# Mutating a nanobody at its interface with a bacterial glutaredoxin

The target was a bacterial glutaredoxin, a member of a family of small proteins known for thiol-disulfide exchange.

Target sequence: MDDAPGDAVPVVMYATGGCVFCLLARRLLKKKGVAFQEIRVDRDPEQWDVMEARSGRHTVPQVFAGERHLGGYSDLAALDRAGELDAALGLSRPGG

The site combined a largely uncharged patch (T16, G18, C19, V20 and F21), the loop from H58 to V60, and a charged stretch in which R43, E46, D49 and E52 accompanied P45 and W48.

Starting nanobody: QVQLVESGGGLVQPGGSLRLSCAASGFILSDYRNTWVRQAPGKGPEWIADISGGSTRYRDDSTKGRFTISRDNAKNTLYLQMTSLKPEDTALYYCTAYGPPSDDPGEIYRYRGPGTQVTVSS

The two are predicted to dock like this:
């Protein structure tokens, strides 16, 4: 059952340049076909502080689907291995 | 252990110059983005300039006209050369560097120093 008007959950990734797990997280999100906003916390010091407050974590990447903190790359990969990542991202089904 | 220590701040008259240094230990600055940031009392942090892979960027053309970011890789030290200083430049200046923690090399932490005070006043 689709929620109206909000099937698409906003997905945000906090990241820096030169970040291996940010690259892997980006690739995984792209593979899932989900639109997401990338926030460069290395260019905006306030956004690093926002990321810490929202996530309780002190590293990048950190990924959110709406208000739900999905974690860093390792957490996304674990959700994907468990077949749970698509639901966490607000996708209806794994795409081919 | 990772440490960043800034120096070179102080009191200077309008029109003066200062060279700030940020000495790093525990990791190699040139592998990552290094940034100068300032924070004036009652204001949020303001990005000034960064250097990554030998390329430099500045907040705007005015900053580029007065400030120069550089790095000495042999000394693992980041610099900010400031000229034509104005009272509006009064702030705590600190450097940041992004790099992996020792126990999770895929993720990136923000390392920052305690800062060095720059006060521009007659």
């Amino acid at each position: 059952m689709d929620d109206a008007p909000g099937d698409a959950v906003p997905v945000v990734m906090y990241a820096t340049g030169g970040c291996v797990f940010c690259l892997l997280a980006r690739r995984l999100l792209k593979k899932k076909g989900v639109a997401f906003q990338e926030i460069r916390v290395d260019r905006d010091p306030e956004q690093w502080d926002v990321m810490e407050a929202r996530s309780g974590r002190h590293t990048v990447p950190q990924v959110f689907a709406g208000e739900r903190h999905l974690g860093g790359y390792s957490d996304l990969a674990a959700l994907d291995r468990a077949g749970e990542l698509d639901a966490a991202l607000g996708l209806s089904r794994p795409g081919g | 252990q990772v440490q960043l220590v800034e120096s070179g701040g102080g009191l200077v008259q309008p029109g003066g110059s200062l060279r700030l240094s940020c000495a790093a230990s525990g990791f190699i600055l040139s592998d990552y983005r290094n940034t100068w940031v300032r924070q004036a009392p009652g204001k949020g942090p303001e990005w000034i300039a960064d250097i990554s892979g030998g390329s430099t960027r500045y907040r705007d053309d005015s900053t580029k006209g007065r400030f120069t970011i550089s790095r000495d890789n042999a000394k693992n030290t980041l610099y900010l050369q400031m000229t034509s200083l104005k009272p509006e430049d009064t702030a705590l200046y600190y450097c940041t560097a992004y790099g992996p923690p020792s126990d999770d090399p895929g993720e990136i932490y923000r390392y920052r120093g305690p800062g060095t005070q720059v006060t521009v006043s007659s």

Numbering is sequential along each chain and follows no antibody scheme. Nothing was measured in a lab: the structures were predicted, and each effect was judged from the modelled interface. Every candidate was made from the parent, meaning the best design at that point, and compared with it. Mutations always refer to the binder.

## G106Y + I108L

With G106Y + I108L in CDR3, computed binding went down sharply. In the parent, binder G106 and I108 made main-chain hydrogen bonds to target F21 and V60 respectively, and the isoleucine lay against target T16, C19 and V60. The candidate could not be placed reliably. Backbone pairing needs a close approach, which added bulk or altered branching may have hindered.

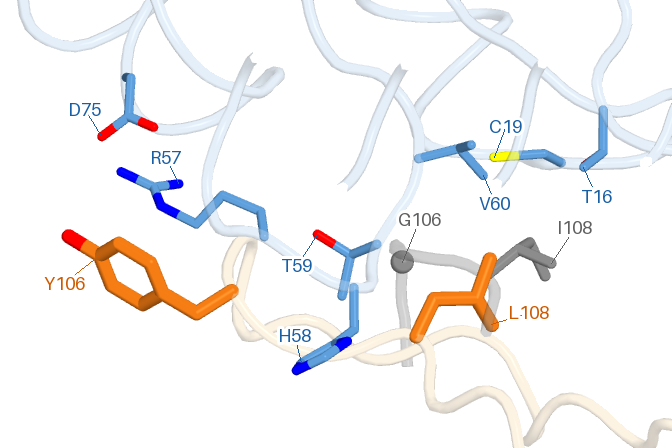
G106Y + I108L near target C19, T59 and V60, with old side chains gray, new ones orange and target residues blue. The close-ups each come from a single predicted structure, whose polar contacts are dashed; the description keeps to bonds found in a majority of the models.

## Y109T + R110I

The CDR3 pair Y109T + R110I scored below the parent. Binder Y109 had rested on target H58 and T59, which threonine hardly reached. Binder R110 had packed against target W48 and formed a salt bridge with D49; isoleucine kept the tryptophan contact but could not pair with the acid. The nanobody shifted, gaining framework contacts around target R43 and losing the backbone bond to F21, apparently a poor exchange.

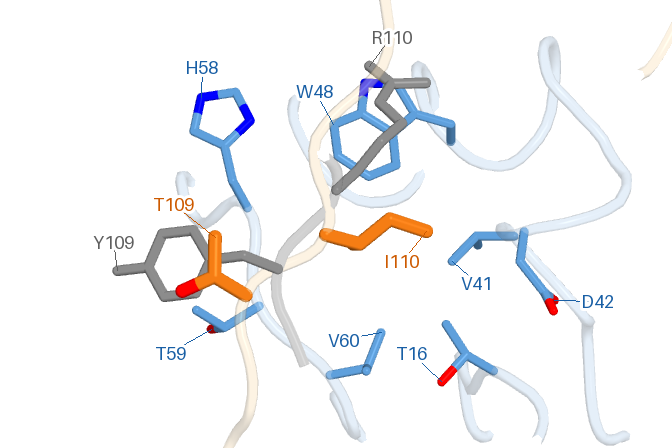
Y109T + R110I beside target W48, H58 and T59.

## Y98Q + I108L

Predicted affinity fell steeply with Y98Q + I108L. Binder Y98, also in CDR3, had spread its ring over target T16, D42 and W48, while binder I108 covered the patch around target C19. No dependable complex emerged. Glutamine offers less nonpolar surface than tyrosine, but its effect could not be separated from the leucine's.

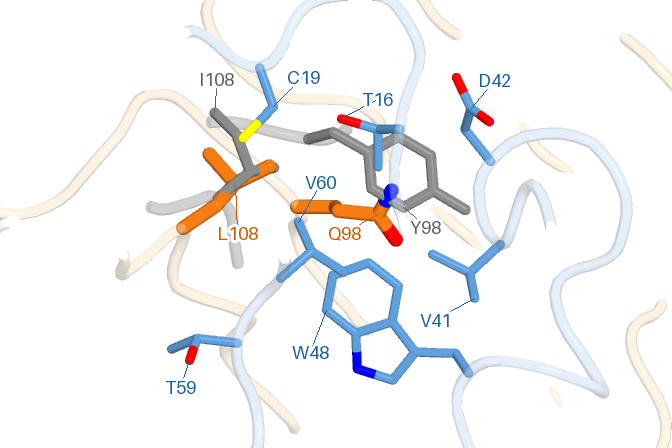
Y98Q + I108L among target T16, C19, D42, W48 and V60.

## Y109I

Computed binding went up with Y109I, and this candidate became the parent. Isoleucine packed against target H58 and T59, as tyrosine had. Elsewhere, binder R110 gained a salt bridge to target E52 and binder G106 a backbone bond to target V20, although binder E107 lost its hydrogen bond to target T59. A more compact hydrophobic side chain may have let the loop settle better.

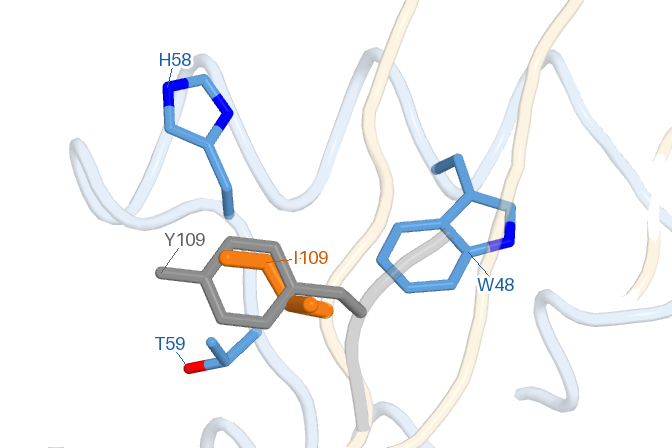
Y109I with target W48, H58 and T59.

## E107K + R110A

E107K + R110A scored far below the new parent. Binder E107 had lain against target F21 and T59, and binder R110 had engaged target W48, D49 and E52. The candidate's position was too uncertain to read contacts from. Alanine cannot form those salt bridges, though the charge reversal at 107 may also have contributed.

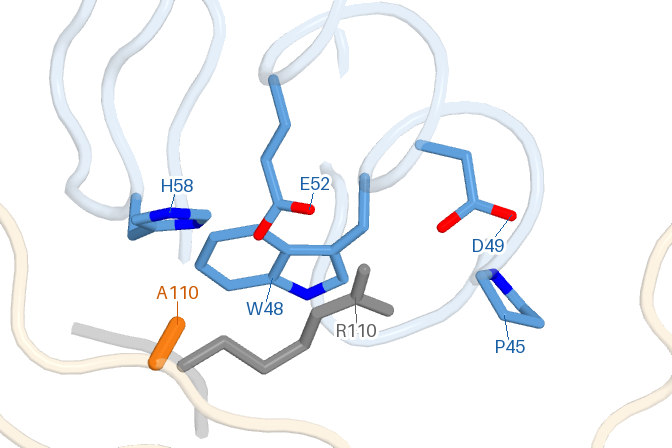
R110A laid onto the earlier design's pose, near target W48, D49 and E52.

## R110W

R110W alone sent predicted affinity down sharply, leaving no trustworthy binding mode. Arginine had suited this spot, with a long side chain to lay against target W48 and a positive tip for target D49 and E52. Tryptophan supplies ample surface but is rigid and uncharged, which suggests that bulk could not stand in for arginine's combination of shape and charge.

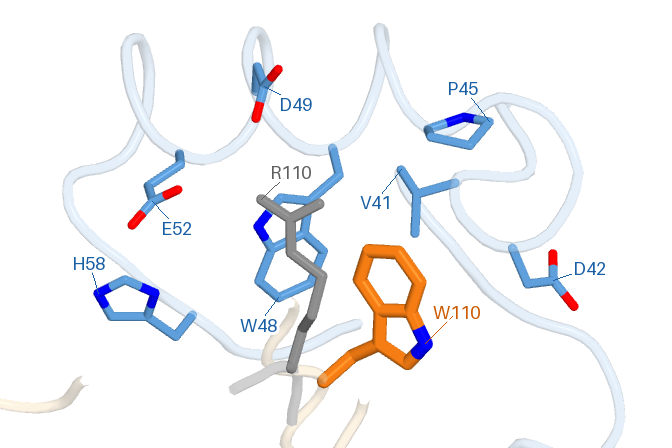
R110W among target P45, W48, D49 and E52.

## R33E + R57S

Predicted affinity rose with R33E + R57S, in CDR1 and CDR2, and both were carried forward. Neither arginine held a persistent contact in the parent, though both had been near target R43 in the starting design. Now binder S57 hydrogen-bonded to that arginine, and binder D50 formed a salt bridge with it. Clearing away positive charge plausibly helped, even though binder E33 sat against the like-charged target D42. Neither mutation was tested alone.

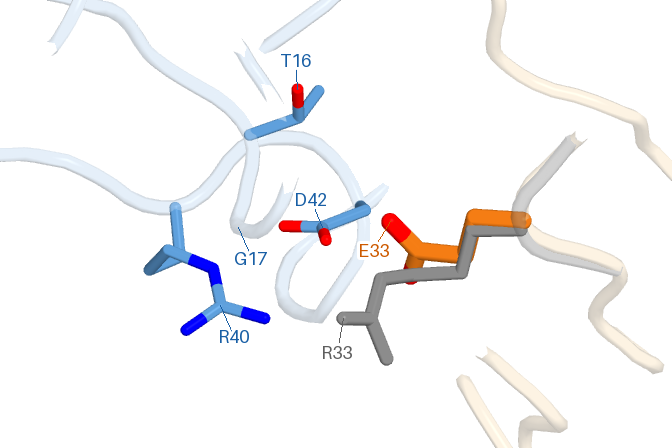
R33E near target R40 and D42, with the old binder laid onto the new pose.

## Y98H

Y98H brought a large fall in computed binding. The tyrosine had touched target T16, D42 and W48 and hydrogen-bonded to the backbone of V41; histidine retained only W48. New salt bridges from binder R110 and R112 to the target's acidic helix did not compensate. The more polar ring may have been a poor partner for the tryptophan.

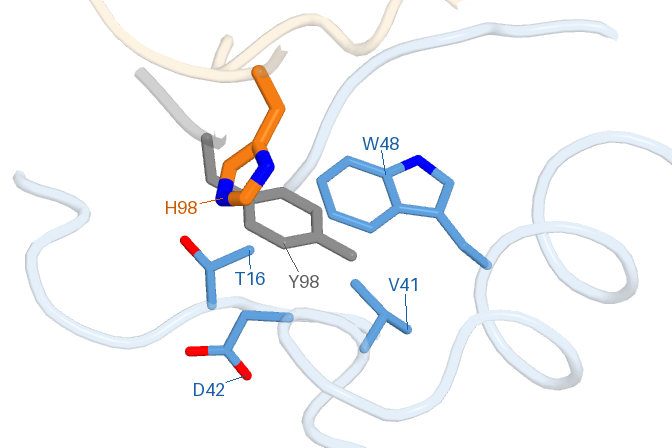
Y98H with target T16, V41, D42 and W48.

## E107T + R110H

The candidate carrying E107T + R110H scored far below the parent and had no well-defined place on the target. Binder E107 had packed against target F21 and T59, while binder R110 had paired with target D49. Histidine is shorter than arginine and mostly neutral, so loss of that pairing was a likely cause, with the threonine's share unknown.

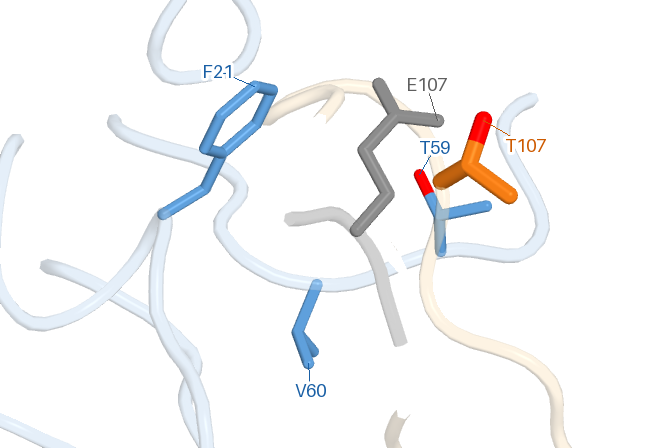
E107T laid onto the earlier design's pose, beside target F21, T59 and V60.

## S102E + D104N

With S102E + D104N in CDR3, computed binding went up, and the pair was kept. Binder position 102 had no lasting target contact before or after, and N104 merely grazed target F21, which the aspartate had not engaged. In effect a negative charge moved along the loop, but the contacts did not explain the gain.

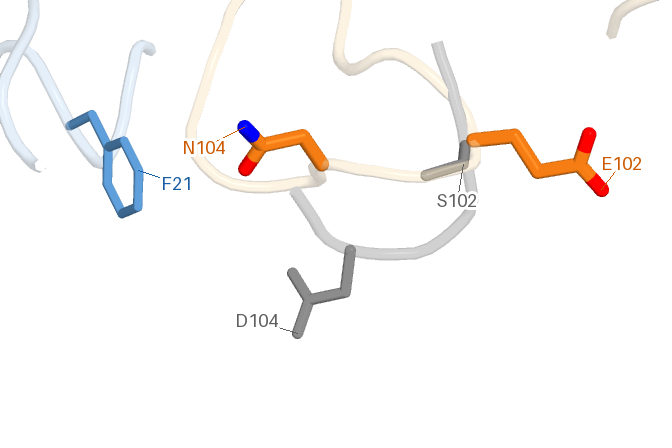
S102E + D104N and target F21, with the old binder laid onto the new pose.

## G106Y + I108L on the S102E + D104N parent

On this background, G106Y + I108L lowered predicted affinity greatly. Binder Y106 leaned on target F21 but lacked the backbone bond that glycine had made. Binder L108 kept its main-chain bond to target V60 and its contact with C19, yet stopped packing against the valine. Between them, binder E107 lost its contact with target F21, suggesting a poorer fit along the whole segment.

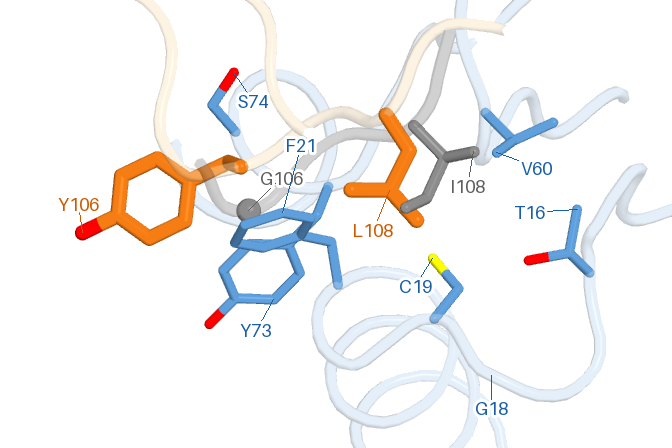
G106Y + I108L near target C19, F21 and V60.

## T35D + Y98I

T35D + Y98I scored above the parent and replaced it. Binder T35, in CDR1, had only brushed target D42, and aspartate made no regular contact. Binder I98 kept just target W48 from the tyrosine's partners. Meanwhile, binder I109 and R110 regained contacts with target H58, R110 again reached target E52, and binder E33 no longer sat by target D42.

Histidine at 98 had also kept only W48, so the nonpolar character of that contact may have mattered more than the tyrosine's reach. Relief of acid-acid repulsion could also have helped, and the credit belongs to the pair.

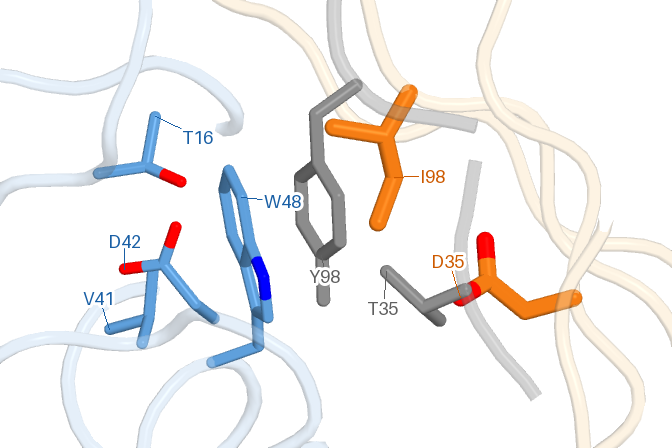
T35D + Y98I with target T16, V41, D42 and W48.

## I98L + N104D

Computed binding went down with I98L + N104D. Leucine still packed against target W48, while restoring aspartate at binder position 104 removed a glancing contact with target F21. Side-chain branching or the added negative charge might have mattered, but such similar contacts offered no clear explanation.

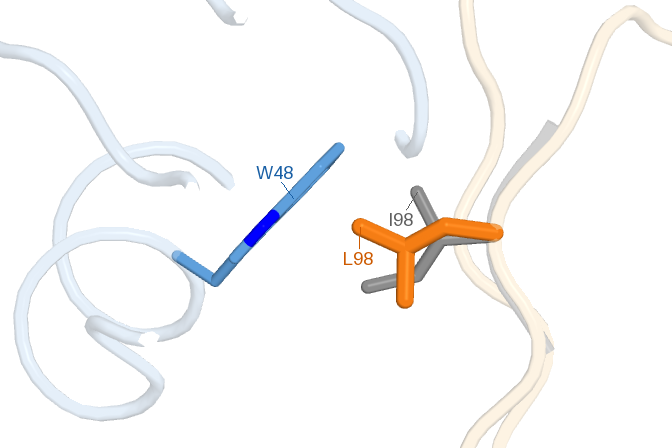
I98L beside target W48.

## I98V + R110W

Predicted affinity fell a long way with I98V + R110W, and no reliable arrangement was found. Both original side chains had rested on target W48, and the arginine had also bridged to target D49 and E52. R110W had already been very costly alone, so this candidate said little about valine.

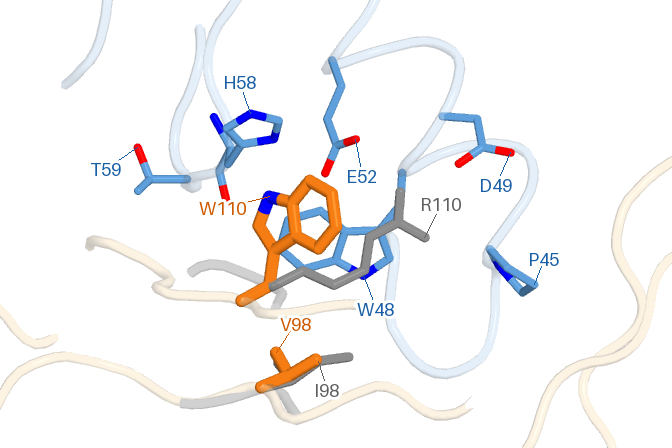
I98V + R110W laid onto the earlier design's pose, near target W48, D49 and E52.

## G106M + R110M

G106M + R110M scored far below the parent. Binder G106 had been bonded to the backbone of target F21, and binder R110 had paired with the target's acidic helix. The new complex was too uncertain to interpret. Methionine mimics arginine's flexible stem without its charge, a plausible cost, though losing the glycine may have added to it.

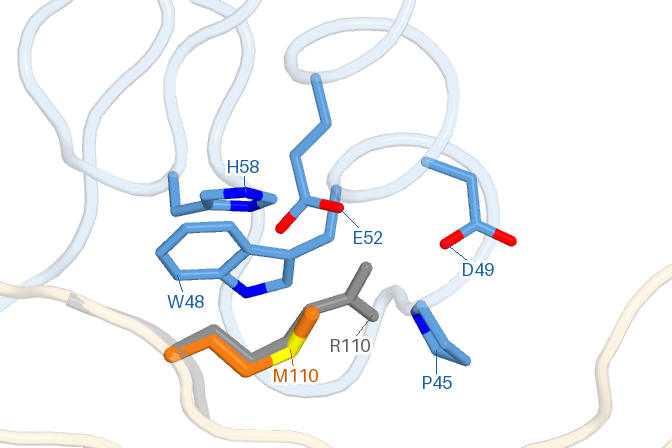
R110M laid onto the earlier design's pose, with target W48, D49 and E52.

## G106Y + R110K

For G106Y + R110K, computed binding dropped heavily, and the nanobody could not be positioned with confidence. Lysine preserved the charge facing target D49 and E52, but lacks arginine's flat, hydrogen-bonding guanidinium group. Since the glycine next to target F21 changed too, the result did not establish whether lysine alone would serve.

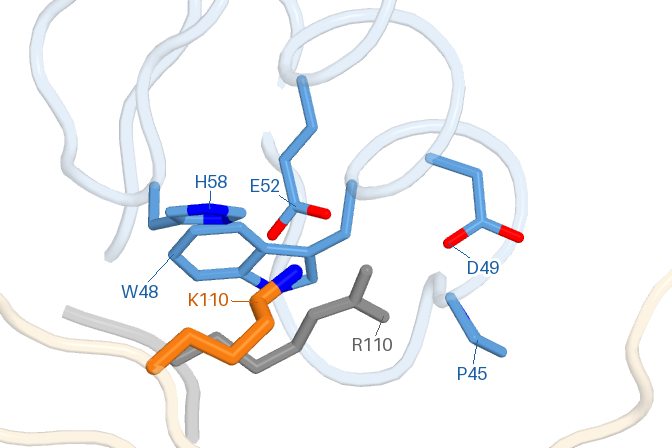
R110K laid onto the earlier design's pose, beside target W48, D49 and E52.

## G106Y + I108L on the T35D + Y98I parent

Here G106Y + I108L scored below the parent, by less than on earlier backgrounds. Binder Y106 preserved the backbone bond to target F21 and packed against V20 and F21, which may have softened the penalty. Binder L108 again kept the main-chain bond to target V60 while losing the packing against it, hinting that isoleucine's branching fitted better.

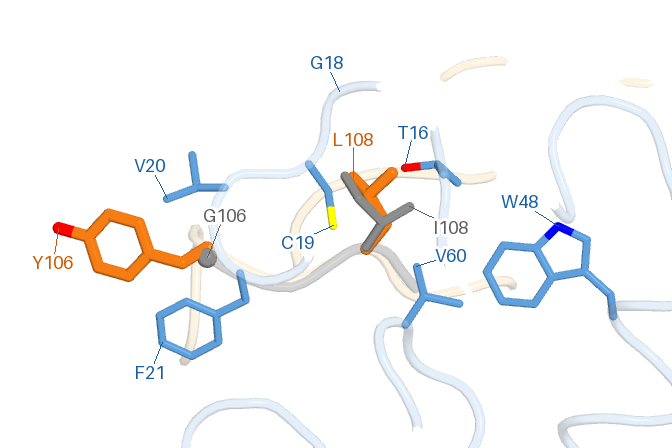
G106Y + I108L among target T16, C19, V20, F21 and V60.

## N104F + I109T

Predicted affinity fell with N104F + I109T. Phenylalanine found no stable partner where asparagine had skimmed target F21. Threonine traded isoleucine's packing against target H58 and T59 for a hydrogen bond to the H58 backbone, and binder R110 lost its own bond there. Both candidates with threonine at 109 thus lost packing and scored lower, although each carried another mutation.

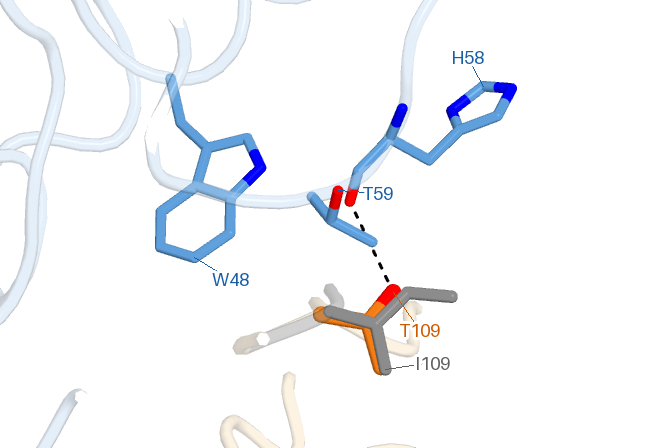
I109T with target W48, H58 and T59.

## The resulting design

The best design was the parent established by T35D + Y98I. It carried R33E + T35D + R57S + Y98I + S102E + D104N + Y109I, scored far above the start, and had a confidently predicted interface.

Final sequence: QVQLVESGGGLVQPGGSLRLSCAASGFILSDYENDWVRQAPGKGPEWIADISGGSTSYRDDSTKGRFTISRDNAKNTLYLQMTSLKPEDTALYYCTAIGPPEDNPGEIIRYRGPGTQVTVSS

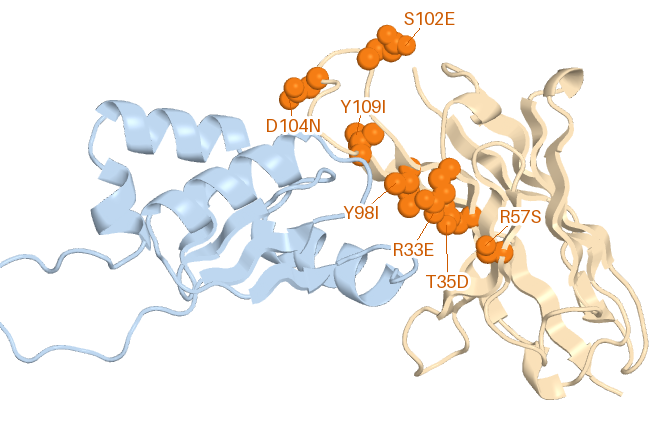
The whole final complex, with the target pale blue, the binder pale orange and side chains that differ from the start as orange spheres.

## What this target wants from a binder

The predictions favored a CDR3 whose residues 106 to 110 hydrogen-bonded, backbone to backbone, with target F21, V60 and H58. The preferred binder residues were glycine at 106, glutamate at 107 against target F21 and T59, and isoleucine at 108 against target T16, C19 and V60, though these positions were only mutated in pairs. At 109, isoleucine outscored tyrosine in a direct comparison.

At the target's acidic helix, the predictions favored arginine at binder position 110, lying on target W48 and pairing with D49 and E52. Binder R112 also bridged to target D49. Position 98 appeared to need nonpolar surface against target W48, supplied by isoleucine in the best design.

Around target R43, acidic or small polar partners such as binder D50 and S57 were preferred. Binder framework residues V37, P45 and W47 added packing across target R43, P45 and E46.

The computed results argued most strongly against replacing binder R110, since every candidate that did so scored lower, and against histidine at 98. On the weaker evidence of paired mutations, they also discouraged bulk at 106, leucine at 108, threonine at 109, and arginines at 33 and 57 near the target's own positive charges.